# Side-chain replacements in a minibinder against a bacterial DinB family protein

The target is a bacterial protein of the DinB family, possibly a single domain of it. The site considered here is mostly helical, with an adjoining loop, and mixes nonpolar and charged side chains.

Target sequence: MRPADVILLNAREVRRRSEIAWRGIPADSLQWKPDPAARSAIEMVRHVLEGEYLYMQMAKERRSVSEDRSPFAGRPFVSVDDELAFAVPFRKEFERMVGSFADDDFESIVIDRSDVGYKRQLGDFLLRAIYHEAVHCGQLLGYLRTIGVARPNVWD

Starting binder, 63 residues: MEYYSDFLTEESKEYVREAFKEFLREAVESGNKEEAIADVHKDFYEVFGDFGEFNDMLAEVLR

In silico complex, binder last:
């Protein structure tokens, strides 16, 4: 299995399980949050989707990019399905980008985020994007437990 | 047949159309232009299910 295939497999399976969790949020709980400083459940969904977009832009640019130009910001929150549908073209672009790299690129290309204190090889950077989503999926399952709804099965 | 746009508000559809215009501008400027345009077309169809709208968008970008 090539490096790109492993990254895409991981991205696909993590997203599939994230979507199971996200669609388990009751419609009347989309705006729920544990405290005023936290993201609401639906804000967390958008944060994950926007995060992947920003990781893609940084991978293409080989450096940090401005969050001010994200197409995800400023839209009203409606539903998980709206958020997922909006993200589809950016997700497909992310997958195409990952598949476009040669095998050696994942080690040899460096993403320079020294402005925020780190540099990472491309392969590690792309896996970090997927790790970011998995962490937030776990946080969301914690929200669902806290509000007393049945948590979706994400271990199938 | 269901398409992703069935779940979008009209406002969200506009944002998605603008994203596709940008992807298409990038595709037109790429070294593999014909293949890149075809990839964008496939993705657009999966979202909207509309060939005529894509052709209009491509004509606009090529102007």

All structures and binding effects below are computed, and none is measured. The starting binder has no reliably predicted position on the target. Each variant is built on, and compared with, the best design so far, called the working design.

## The first helix and the N-terminal loop

With Y4L/K13Q/F23L/D56K, predicted affinity increases greatly, and this variant becomes the working design. The binder now has a defined pose. Leu23, in its first helix, lies against target Pro89, Lys92 and Glu93, while Leu4 in the N-terminal loop only grazes target Ala85 and Val88. Gln13 and Lys56 make no lasting contact. Leucine may fit at 23 better than a rigid phenyl ring, but no single replacement can take the credit.

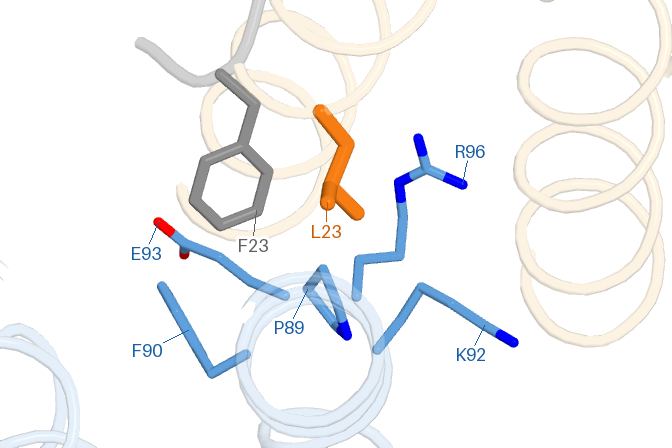
F23L near target Pro89, Lys92 and Glu93, with the old side chain gray, the new one orange and target residues blue. Throughout, dashed lines are the polar contacts of just the one model drawn; some don't hold up in repeat predictions, and the text doesn't count them.

E2K increases predicted affinity and is carried forward. Neither glutamate nor lysine at this loop position holds on to the target, so contacts do not explain the gain. A longer-range effect of the charge reversal is possible.

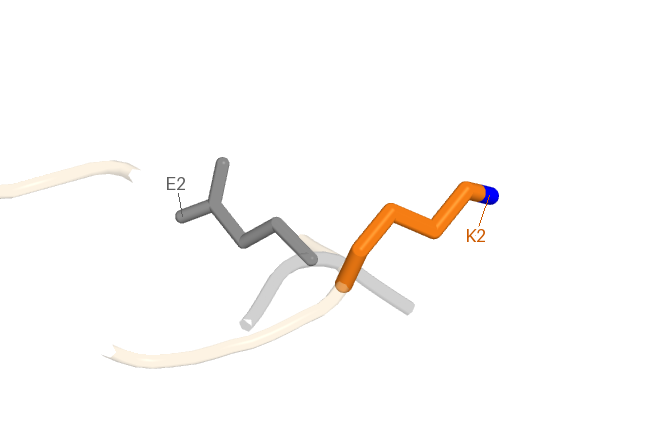
E2K, with no target residue near enough to be drawn.

For F7V/E26Y, predicted affinity decreases sharply, and the working design stands. Loop residue 7 trades packing on target Asp81 for Asp82. In the first helix, Tyr26 removes a like-charge pairing with target Glu93 and rests on Glu93 and Arg96. That looks helpful, but in the binder's second helix, Asp39 stops packing on target Lys92 and Asp43 on target Val88, which may outweigh it.

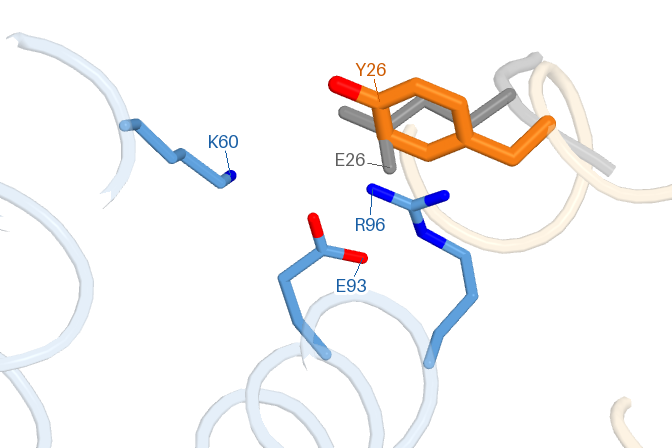
E26Y beside target Lys60, Glu93 and Arg96.

E26I alone brings a large decrease in predicted affinity and is dropped. No dependable pose remains, even though the apparent repulsion from target Glu93 is gone. Glu26 may suit these charged surroundings, which include target Lys60 and Arg96, better than a hydrophobic residue does.

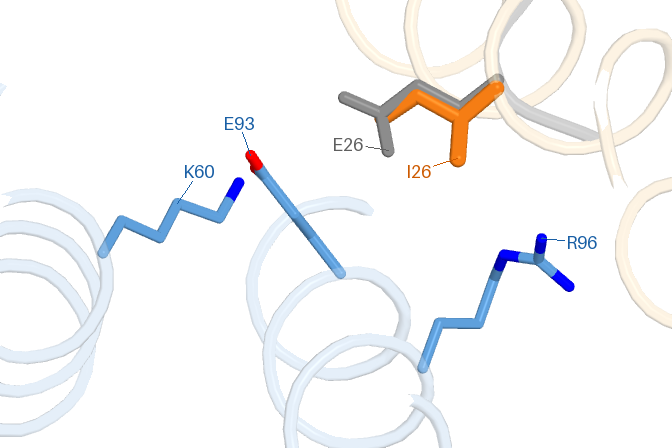
E26I laid onto the earlier design's pose, near target Lys60, Glu93 and Arg96.

Predicted affinity decreases steeply with Y15L/F20H, which is set aside. In the working design's first helix, Tyr15 covers target Pro71, Phe86 and Phe90, and Phe20 rests on target Pro89. The variant cannot be placed with confidence. A polar histidine may be a poor partner for the proline ring, though its effect cannot be separated from that of Leu15.

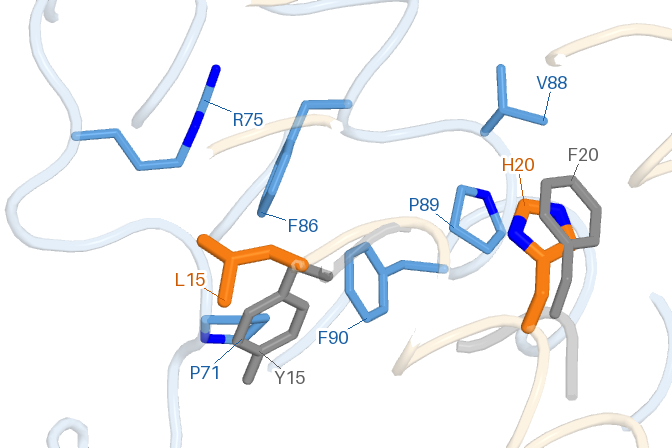
Y15L/F20H with target Pro71, Phe86, Pro89 and Phe90.

## The two helices along the target's helical face

L23A/S30A/A36L/V47A greatly decreases predicted affinity and is not kept. Its pose is uncertain. Binder Ser30 and Ala36 only brush target Arg96 beforehand, whereas Leu23 packs on target Pro89, Lys92 and Glu93, and second-helix Val47 on target Val88. Shortening both to alanine plausibly removes useful nonpolar surface from the two helices.

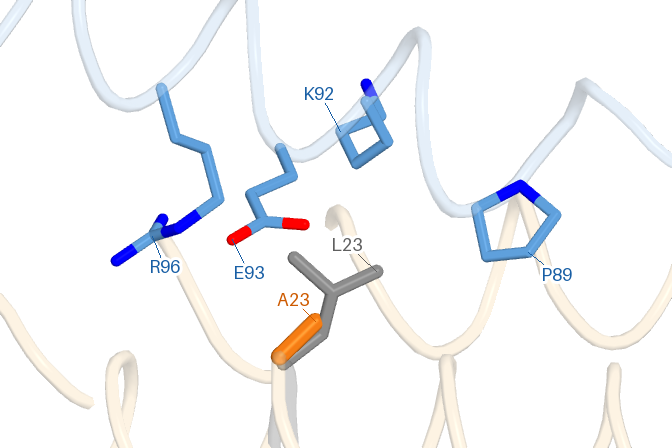
L23A superimposed on the earlier design's pose, by target Pro89, Lys92 and Glu93.

F7A/A27D produces a large decrease in predicted affinity, leaving the working design unchanged. Ala7 still touches target Asp81 and adds Asp82. In the first helix, Asp27 turns a glancing contact with target Arg96 into a salt bridge. The contacts offer no clear cause, although losing the ring at 7 or placing helix-weakening aspartate at 27 could cost more than the bridge returns.

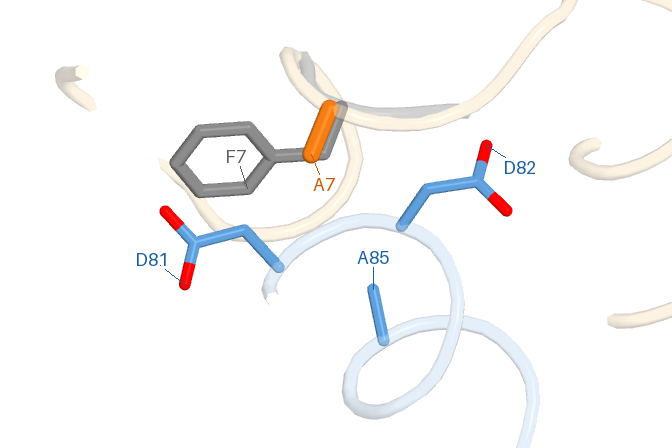
F7A next to target Asp81, Asp82 and Ala85.

With K2E/L4Y/Y15V/L23M, predicted affinity decreases strongly, and the variant is discarded. Tyr4 packs more fully on target Ala85 and Val88, Val15 retains only target Phe86, and Met23 exchanges target Lys92 for Phe90. The second helix changes partners too. Its Asp39 loses packing and a salt bridge with target Lys92 and meets Arg96, Asp43 leaves target Val88 and bridges to Arg96, and Glu46 takes up Lys92. This rearrangement may be costly, and Glu2, still without contacts, undoes an earlier gain.

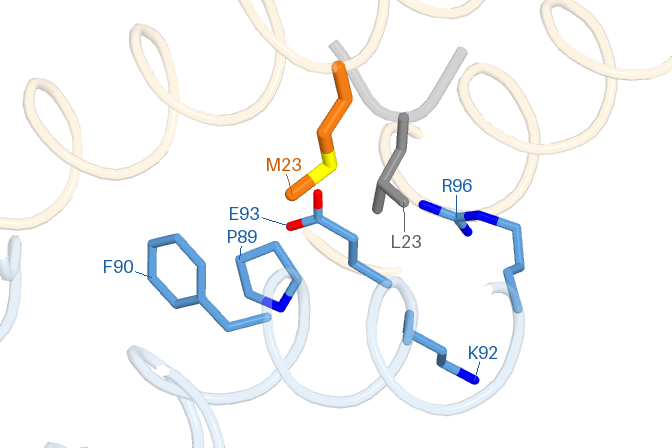
L23M among target Pro89, Phe90, Lys92 and Glu93.

Under A19F/D43H, predicted affinity decreases by a wide margin, so neither replacement stays. The binder has no settled pose. Its Ala19 normally sits against target Pro89 and Phe90, where a phenyl ring may not fit. Asp43 packs on target Val88 and Lys92 and forms a salt bridge with that lysine, which histidine cannot reproduce.

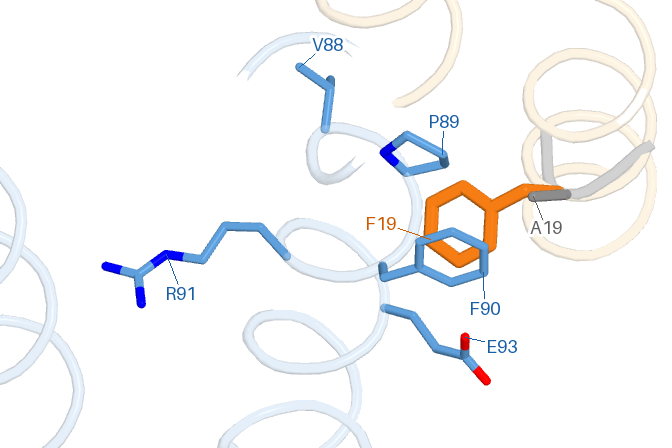
A19F overlaid on the earlier design's pose, near target Pro89 and Phe90.

## The N-terminal loop and the target's aromatic patch

Predicted affinity increases with M1P/Y15V, which becomes the working design. Residue 1 makes no steady contact before or after. Val15 keeps target Phe86 but gives up Tyr15's contacts with target Pro71 and Phe90, so added contact does not explain the gain. Y15V also appears in an earlier, unfavorable combination. Valine is evidently tolerated here, but its own contribution is unresolved.

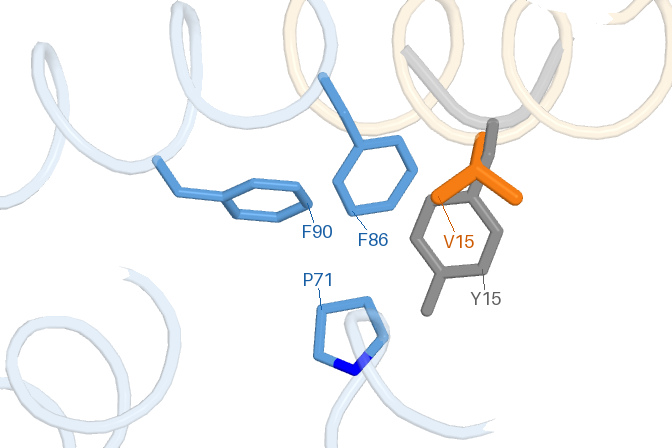
Y15V facing target Pro71, Phe86 and Phe90.

L4M/F7D decreases predicted affinity and is not retained. Met4 packs on target Ala85 and Val88, which Leu4 only skims. Asp7 stays against target Asp81, but now puts two negative charges together. Repulsion and loss of the ring may outweigh the added packing.

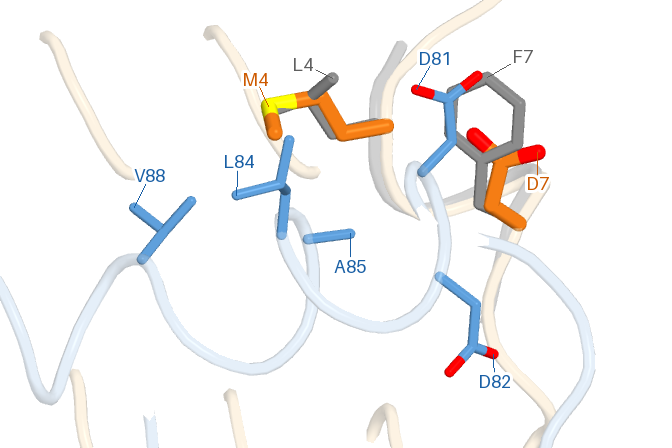
F7D and L4M with target Asp81, Ala85 and Val88.

For F7K/F20M/A27D/V47I, the decrease in predicted affinity is large, and the working design stands. Lys7 leaves target Asp81 for Val78 and Asp82, without forming a salt bridge. Met20 and Ile47 keep target Pro89 and Val88, respectively, and Asp27 again bridges to target Arg96. Binder Thr9 and Val15 gain packing on target Pro76 and Phe90, and Leu23 gains a backbone hydrogen bond to target Arg96. However, binder Leu8 loses target Ala85 and Phe86, and Asp39 loses its packing on target Lys92. The original contacts may be worth more than the new ones.

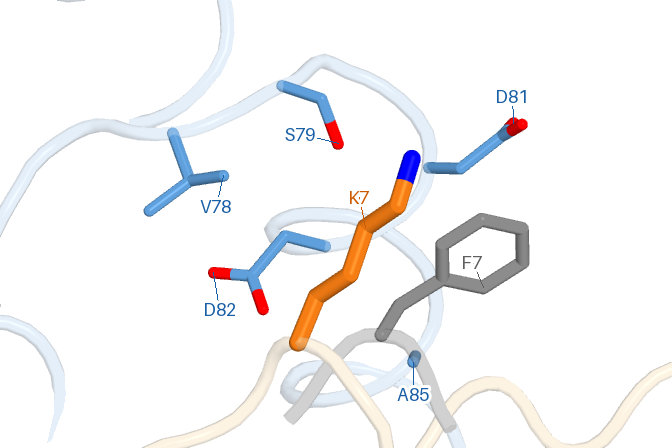
F7K near target Val78, Asp81 and Asp82.

L4Y/S12Q/V15R/D43E sharply decreases predicted affinity and is rejected, with no reliable pose to inspect. Tyr4 enlarges a marginal contact residue. Gln12 replaces a first-helix serine that hydrogen-bonds to target Arg75 and packs on Phe86, while Arg15 brings charge to that same aromatic ring. Glu43 keeps the charge that pairs with target Lys92 but lengthens its reach. Any of these could disturb the fit.

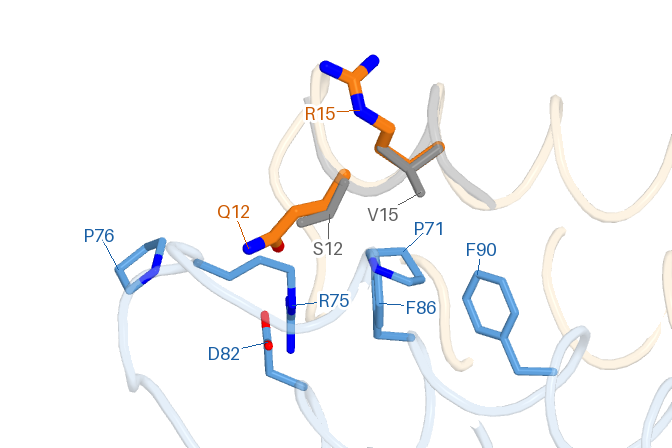
V15R and S12Q placed on the earlier design's pose, near target Arg75, Phe86 and Phe90.

## The loop contacts and the second helix

A large decrease in predicted affinity follows F7Y/L8M/D39L/D43Q, which is not carried forward. Its placement is unresolved. Tyr7 adds a hydroxyl to the ring beside target Asp81, and flexible Met8 replaces a leucine resting on target Asp82, Ala85 and Phe86. Leu39 and Gln43 remove both acidic partners of target Lys92, a plausible source of the loss.

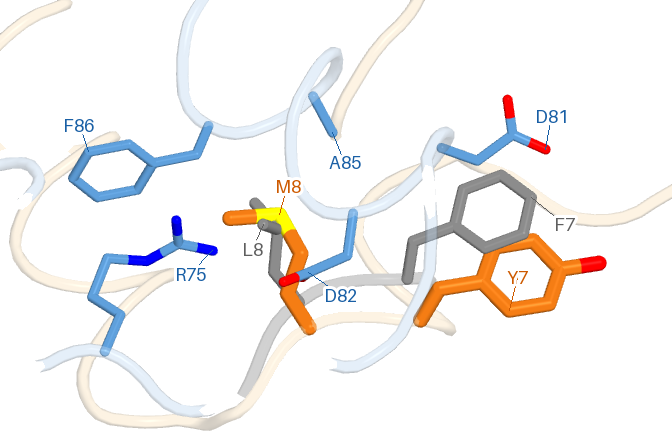
L8M and F7Y beside target Asp81, Asp82, Ala85 and Phe86.

With L8V/S12Y/A27Q/D39E, predicted affinity decreases greatly, so the working design is retained. No trustworthy pose emerges. Val8 may fall short of target Ala85 and Phe86, and bulky Tyr12 may crowd the space where serine meets target Arg75. Gln27 enlarges a residue near target Arg96, and Glu39 lengthens a salt-bridge partner of target Lys92. Their separate effects are unknown.

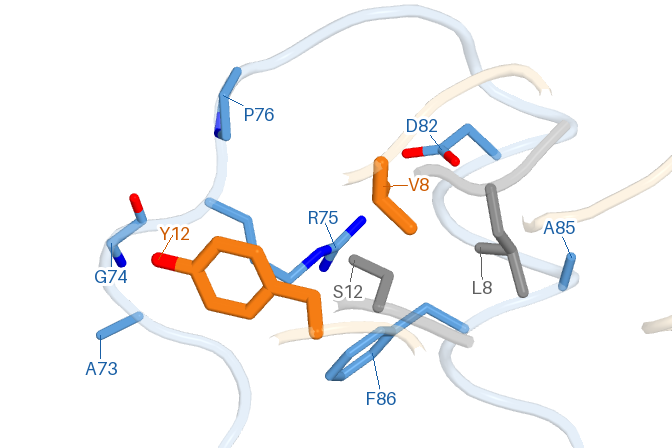
S12Y and L8V with target Arg75, Asp82, Ala85 and Phe86.

D6E/F7Y/K33R/F51D increases predicted affinity and becomes the working design. Tyr7 preserves packing on target Asp81 and adds Ala85. Position 6 in the loop, 33 in the second helix and 51 in the third have no steady target contact before or after. Tyrosine's extra reach may help, although it is not tested alone. Its presence here suggests that the earlier loss with F7Y owes more to the accompanying replacements.

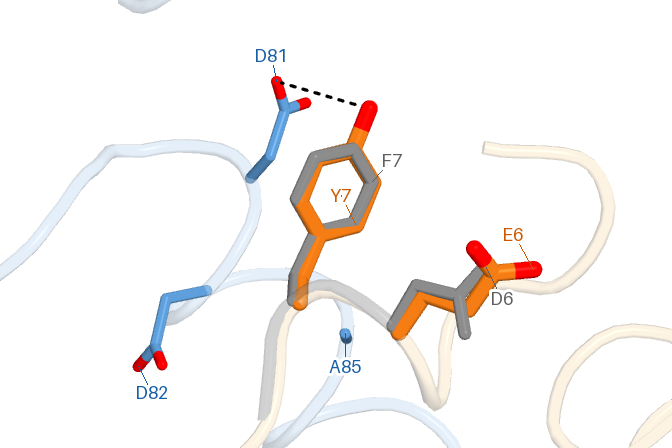
F7Y and D6E near target Asp81, Asp82 and Ala85.

## The whole interface

The best design overall combines Y4L/K13Q/F23L/D56K, E2K, M1P/Y15V and D6E/F7Y/K33R/F51D. Its predicted affinity is far above that of the start, and its interface is modelled with confidence.

Final binder: PKYLSEYLTEESQEVVREAFKELLREAVESGNREEAIADVHKDFYEVFGDDGEFNKMLAEVLR

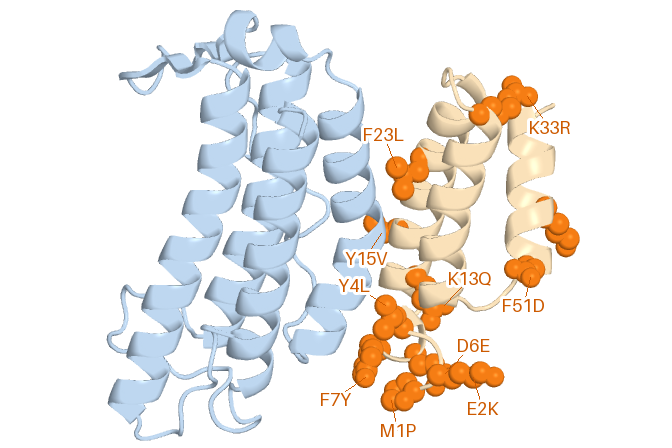
The final complex, with the target pale blue, the binder pale orange and side chains that differ from the start as orange spheres.

The predictions favor a mostly nonpolar binder surface along target Ala85, Phe86, Val88, Pro89 and Phe90. In the binder's loop, that means an aromatic ring at 7 over target Asp81 and Ala85, and Leu8 against Ala85 and Phe86. In its first helix, Val15 and Val16 meet target Phe86, while Val16, small Ala19, Phe20 and Leu23 surround target Pro89. Val47 in the second helix covers target Val88.

The favored polar contacts use short side chains. Binder Ser12 hydrogen-bonds to target Arg75, Asp39 and Asp43 both pair with target Lys92, and Asp39 also bridges to target Arg96. Away from the interface, lysine is preferred to glutamate at binder position 2.

The predictions argue against replacing binder Glu26 with a hydrophobic residue, despite its proximity to target Glu93. They also disfavor variants that remove the ring at 7, enlarge 12 or 19, shrink 23, or alter the aspartates at 39 and 43, although this evidence comes from combined replacements. A new salt bridge from 27 or fuller packing at 4 does not by itself signal higher predicted affinity.